Scientist: The target is ADP-ribosylation factor 6a, with this sequence: MCQDKIRPLWRHYYTGTQGLIFVVDCADRDRIDEARQELHRIINDREMRDAIILIFANKQDLPDAMKPHEIQEKLGLTRIRDRNWYVQPSCATTGDGLYEGLTWLTSNYKS

The starting design is a 93-residue minibinder: ELKRKVRPAPGVIPRPSRKSRSSSFYYLELLNVEYEFSLGEPYTINIFFFGSSEEGEEAFIKEAEAIAKRIIKILDELFEILDEKKEKKKKSQ

Co-folded model of the target and the binder:
Amino acid sequence: MCQDKIRPLWRHYYTGTQGLIFVVDCADRDRIDEARQELHRIINDREMRDAIILIFANKQDLPDAMKPHEIQEKLGLTRIRDRNWYVQPSCATTGDGLYEGLTWLTSNYKS
Amino acid sequence: ELKRKVRPAPGVIPRPSRKSRSSSFYYLELLNVEYEFSLGEPYTINIFFFGSSEEGEEAFIKEAEAIAKRIIKILDELFEILDEKKEKKKKSQ
């Protein structure tokens, strides 16, 4: 029941991934460490090691939301020196920040 | 011509963390998006959501899907521009 392993089909779908987009709820300070752990598991997966990393620091319309530099520190991004990553503040429900972040992504993909 | 394939990612949805009586914290790989350019190799993007919803897992997924649709719409526009530039460059050769 807790042994629902992701089999070769899952790895097949991830082969050749060039871009990773993480939409992070920056108003949830209690769970940001869990987000950090999952982020690092994903980006260090063999199928995703070459991907560039876009982080939407979302919910910036909320006054208590963690700011981009705080998210950068709490997600451990400053320790990542061999990957191309970018943190974009956003409010995804209104669309604010999405175009700017995605422009970075499409401008930085490797052919 | 640009072709896009959107597949539900065959991923592990992280189990909810119940730190309050009314909400769950969810990590979700929602979509695997592959763009097949007219010239060149495909570009594959995976989209993940880290957040919570006081209204539960189904509400979180619906919100994440709505946001994903906004992201994909913008990606379609940006990648279509890039694909058109590649086609024009080929024709000018």

How does it sit?

Colleague: The structures are modeled, so every effect on binding is a prediction, not a measurement. Binder residues 44 to 50 form a strand whose backbone pairs with target residues 18 to 25. A binder helix lays Ile71, Ile74, Leu75 and Leu78 around target Leu102, while earlier segments reach target Tyr13, Arg31 and Glu34. Each trial is compared with the parent, the best design so far.

Scientist: What does the replacement p.Ile71Leu do?

Colleague: It is predicted to be tolerated, and the parent stays. This helix position keeps target Leu102 and trades Ile21 for Phe56 and Leu98, apparently an even exchange of nonpolar contacts.

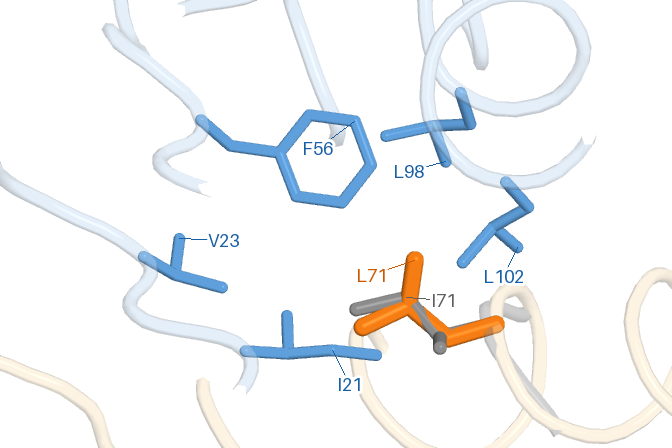
Binder p.Ile71Leu, old side chain gray and new orange, with target Ile21, Phe56, Leu98 and Leu102 in blue. In every panel, a dashed line is a polar contact in that particular model; the text goes by what most predictions agree on, which may be fewer bonds.

Scientist: And p.Ile74Leu?

Colleague: It ranks about level and is not kept. Both isomers rest against target Leu98, Tyr99 and Leu102, suggesting that either shape suits this hydrophobic surface.

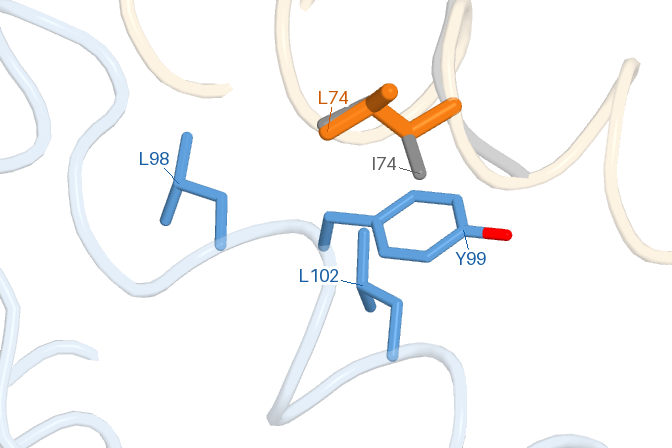
Binder p.Ile74Leu with target Leu98, Tyr99 and Leu102.

Scientist: What about p.Ile47Asp?

Colleague: It is predicted to weaken binding greatly and is dropped. Isoleucine in the pairing strand covers target Ile21; with aspartate, the binder sits differently and the side chain only grazes target Gln3. Burying a charge against Ile21 is probably too costly.

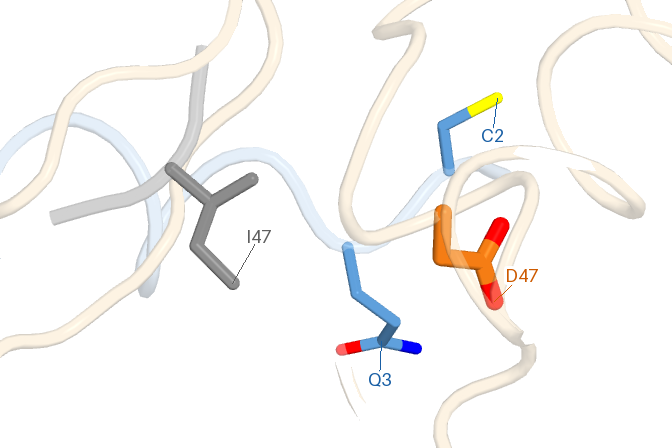
Binder p.Ile47Asp, the old binder overlaid on the new pose, with target Cys2 and Gln3.

Scientist: How does p.Pro10Ser/p.Tyr43Ser fare?

Colleague: Predicted binding hardly changes, so the parent stands. Binder loop residue 10 leaves target Tyr13 and brushes Trp10. Strand residue 43 now hydrogen-bonds to target Gln18 and Tyr109, perhaps compensating for the ring that lay against them.

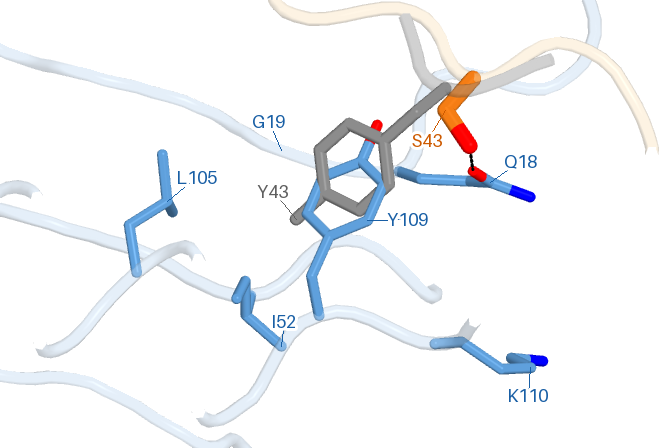
Binder p.Tyr43Ser with target Gln18, Leu105 and Tyr109.

Scientist: And p.Ile45Glu/p.Leu82Phe?

Colleague: The pair is predicted to be tolerated but is not adopted. Strand residue 45 keeps target Ile21 while losing Gly19 and Leu105, and helix residue 82 still meets target Tyr109. Glutamate may be long enough to touch Ile21 while leaving its charge exposed.

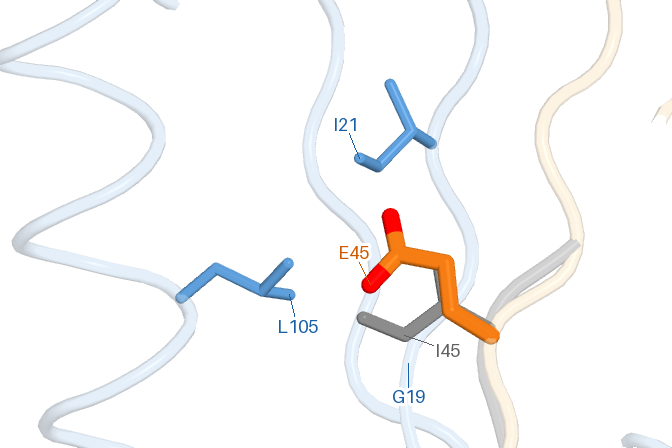
Binder p.Ile45Glu with target Gly19, Ile21 and Leu105.

Scientist: What happens with p.Ser23Pro?

Colleague: It is predicted to strengthen binding and joins the parent. Serine in this loop only skims target Arg31, whereas proline's backbone accepts a hydrogen bond from it. Proline restricts backbone motion, which may hold the loop in a suitable shape.

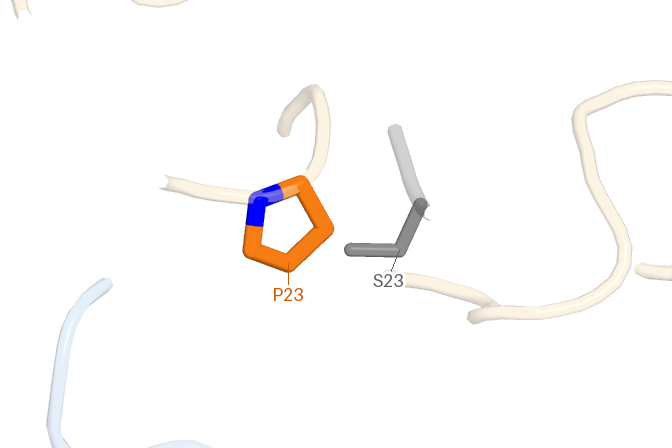
Binder p.Ser23Pro, the old binder overlaid on the new pose, with no target residue near enough to draw.

Scientist: And p.Ala9Asp/p.Arg70Gln?

Colleague: The rank is much the same, and neither is retained. Loop residue 9 has no lasting contact in either form. Helix residue 70 loses its hydrogen bond to target Thr93's backbone but keeps Ala92 and Leu98, so its charge seems dispensable.

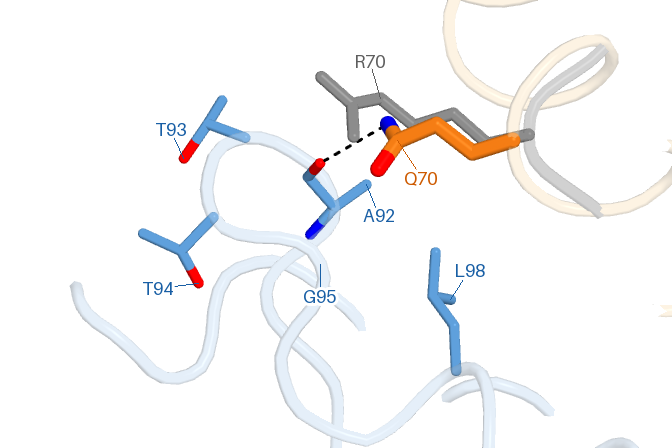
Binder p.Arg70Gln with target Ala92, Thr93 and Leu98.

Scientist: What about p.Ile47Met/p.Phe49Ile?

Colleague: It is a comparable predicted binder, leaving the parent unchanged. These strand positions still cover target Ile21 and Val23, respectively. Hydrophobic character appears to matter more here than exact shape.

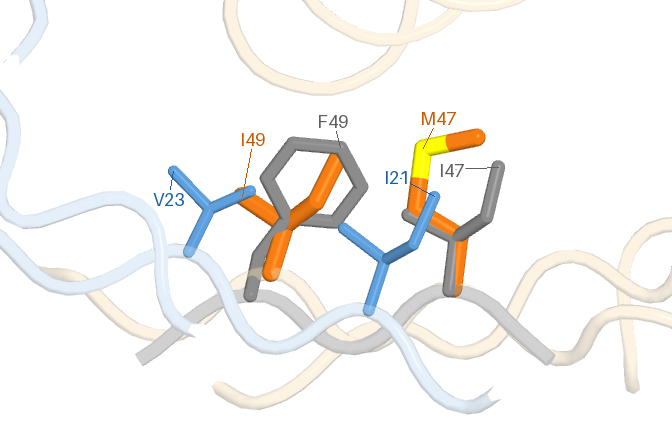
Binder p.Ile47Met/p.Phe49Ile with target Ile21 and Val23.

Scientist: And p.Arg7Gln/p.Leu31Val?

Colleague: It ranks alongside the parent, which stays. Binder Gln7 reaches target Tyr13, where this parent's arginine has no persistent contact, but the gain brings no evident benefit. Binder residue 31, also in a strand, has no regular partner either way.

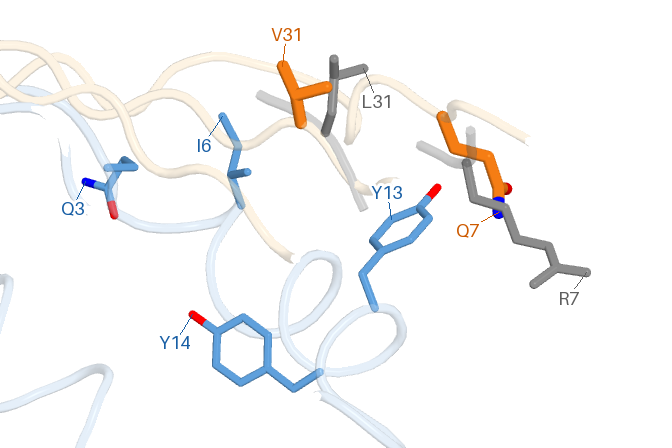
Binder p.Arg7Gln/p.Leu31Val with target Gln3, Ile6, Tyr13 and Tyr14.

Scientist: How does p.Phe25Tyr/p.Leu82Arg do?

Colleague: It is a poorer predicted binder and is set aside. Strand residue 25 gives up target Glu34 for a glancing contact with Arg31. Residue 82 trades packing against target Tyr109 for a hydrogen bond to Thr106's backbone. Either loss of packing could be responsible.

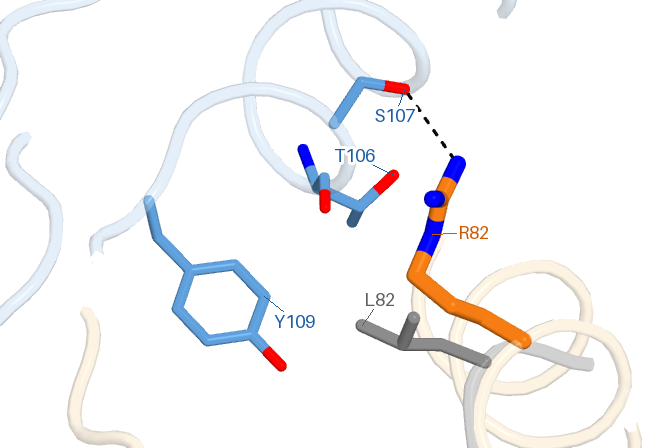
Binder p.Leu82Arg with target Thr106, Ser107 and Tyr109.

Scientist: And p.Lys19Ser/p.Ile67Asn?

Colleague: This design is predicted to bind more tightly and becomes the parent. Loop residue 19, previously without a stable contact, grazes target Asp30 and Arg31, while helix residue 67 stays against target Ala92. Elsewhere, binder Ala9 and Pro10 engage target Trp10, and binder Ile13 meets target Arg7. The benefit may be indirect, and neither replacement can be credited alone.

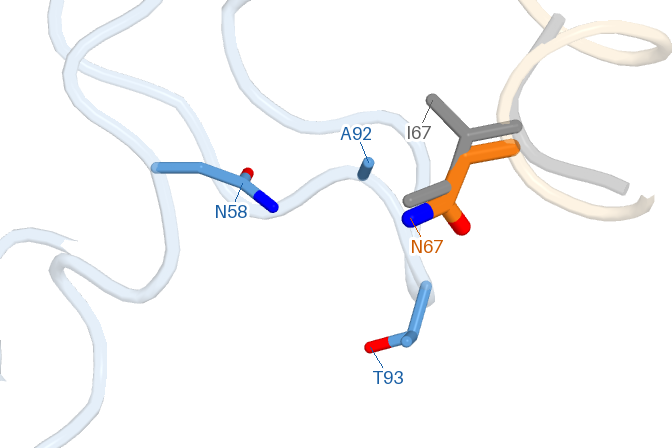
Binder p.Ile67Asn with target Asn58, Ala92 and Thr93.

Scientist: What does p.Arg18Lys/p.Glu65Lys do?

Colleague: It ranks lower and is discarded. Loop residue 18 keeps its backbone hydrogen bond to target Glu34, and helix residue 65 has no consistent contact before or after. The contacts do not explain the decline.

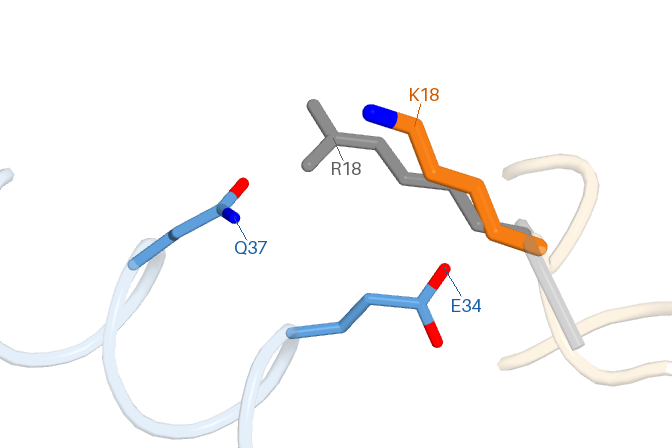
Binder p.Arg18Lys with target Glu34 and Gln37.

Scientist: And p.Arg7Leu/p.Pro16Val?

Colleague: The pair is predicted to be severely damaging, so the parent stays. Binder residue 7 still meets target Tyr13, while strand residue 16 loses a faint contact with target Glu34. Binder Phe25 gains contacts, but Ala9 leaves target Trp10 and Tyr13, and binder Pro10 leaves target Leu9. Removing proline may unsettle this segment, though the trial cannot separate the replacements.

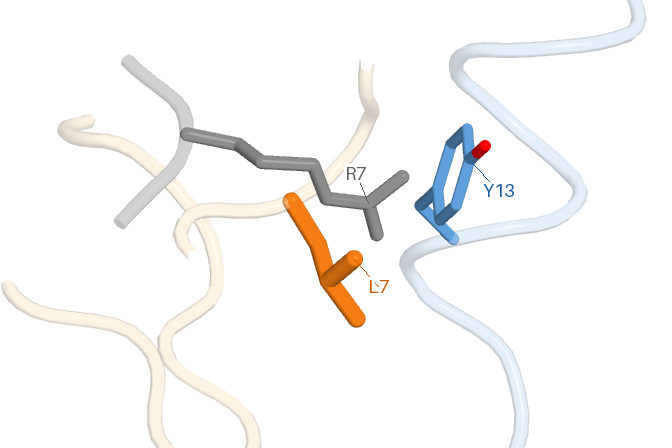
Binder p.Arg7Leu with target Tyr13.

Scientist: What about p.Asn32Glu?

Colleague: It is predicted to bind more weakly and is not kept. This strand position still touches target Tyr13 but loses the hydrogen bond to its backbone. Asparagine can donate to a carbonyl and charged glutamate cannot, a likely cause. Contacts with target Trp10 and Arg7 also disappear elsewhere.

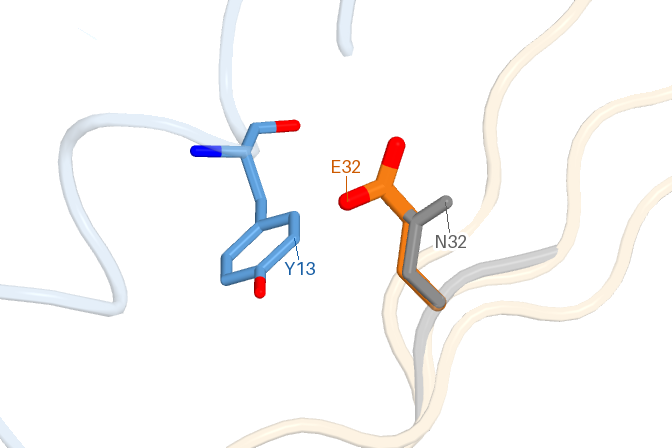
Binder p.Asn32Glu with target Tyr13.

Scientist: And p.Asn67Leu/p.Leu82Pro?

Colleague: It ranks far lower and is dropped. Binder Leu67 adds target Val23 and Leu98 to its Ala92 contact, but binder Pro82 loses target Tyr109, and loop contacts with target Trp10 and Glu34 vanish. Proline lacks the amide hydrogen a helix needs, so distortion may outweigh the added packing, although neither replacement is tested alone.

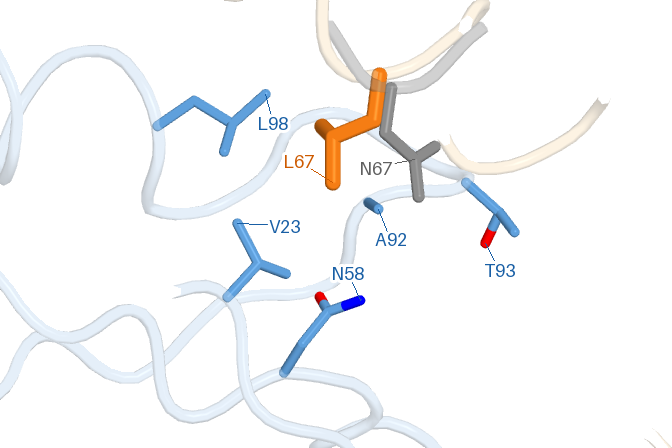
Binder p.Asn67Leu with target Val23, Ala92 and Leu98.

Scientist: How does p.Pro14Ser/p.Glu29Leu fare?

Colleague: It is predicted to be advantageous, and both strand replacements enter the parent. Residue 14, previously unengaged, makes a backbone hydrogen bond to target Gln3, while residue 29 only brushes target Trp10 in either form. Freeing the backbone from proline or removing a charge could each contribute.

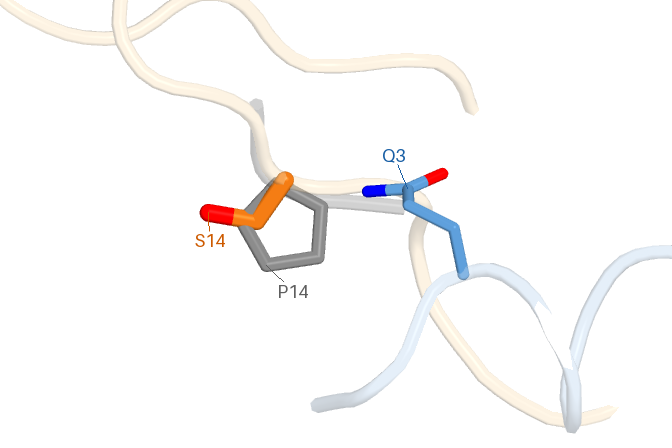
Binder p.Pro14Ser with target Gln3.

Scientist: And p.Leu30Thr/p.Leu75Glu?

Colleague: This is predicted to weaken binding sharply, and the parent stands. Strand residue 30 leaves target Trp10 and scarcely reaches Tyr13. Helix residue 75, formerly settled against target Leu102, only skims it, Leu105 and Thr106. Both put polar groups where leucine covered nonpolar surface, which probably outweighs new polar contacts elsewhere.

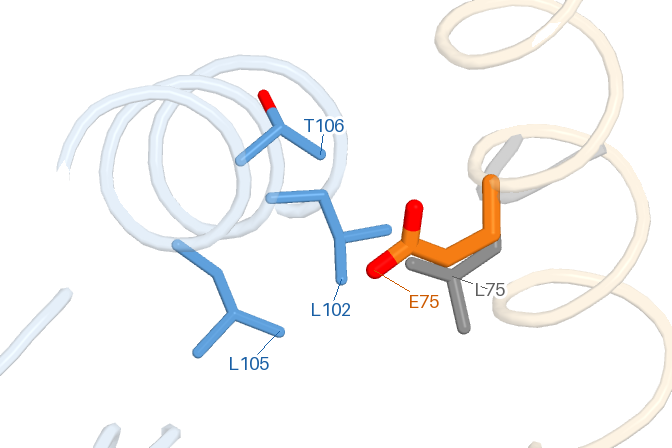
Binder p.Leu75Glu with target Leu102, Leu105 and Thr106.

Scientist: Which design is best overall?

Colleague: The one carrying p.Pro14Ser/p.Lys19Ser/p.Ser23Pro/p.Glu29Leu/p.Ile67Asn, which ranks far higher than the start and has a confidently predicted interface: ELKRKVRPAPGVISRPSRSSRSPSFYYLLLLNVEYEFSLGEPYTINIFFFGSSEEGEEAFIKEAEANAKRIIKILDELFEILDEKKEKKKKSQ

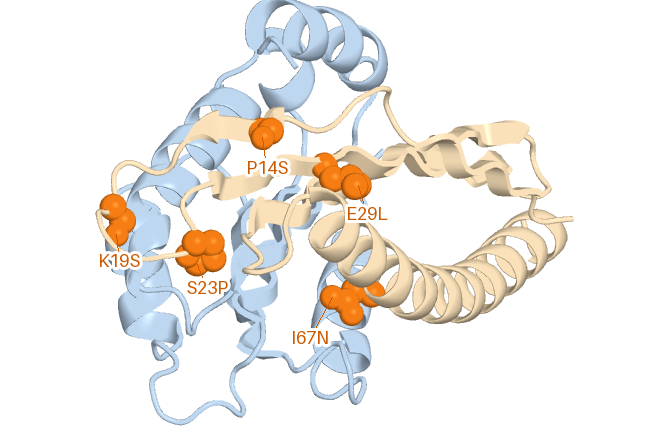
The final complex, target pale blue and binder pale orange, with side chains that differ from the start as orange spheres.

Scientist: What does this target want from a binder?

Colleague: The predictions favor a paired strand with hydrophobic side chains at binder positions 47 and 49, over target Ile21 and Val23. Binder Phe48 and Phe50, never varied, pack around target Phe22. On the helix, they favor aliphatic residues at 71, 74, 75 and 78 around target Leu102, with leucine or isoleucine serving at 71 and 74.

They also favor a hydrogen-bond donor at binder 32 for target Tyr13's backbone, nonpolar cover of target Trp10 by binder Ala9, Ile13, Leu28 and Leu30, and a Pro23 loop offering hydrogen bonds to target Arg31 and Glu34. Binder Ser14 with Leu29, and Ser19 with Asn67, are supported only as pairs.

The predictions disfavor acidic residues at binder 47 and 32. Paired trials also suggest avoiding polar residues at 30 and 75, proline within the helix, and loss of Pro16.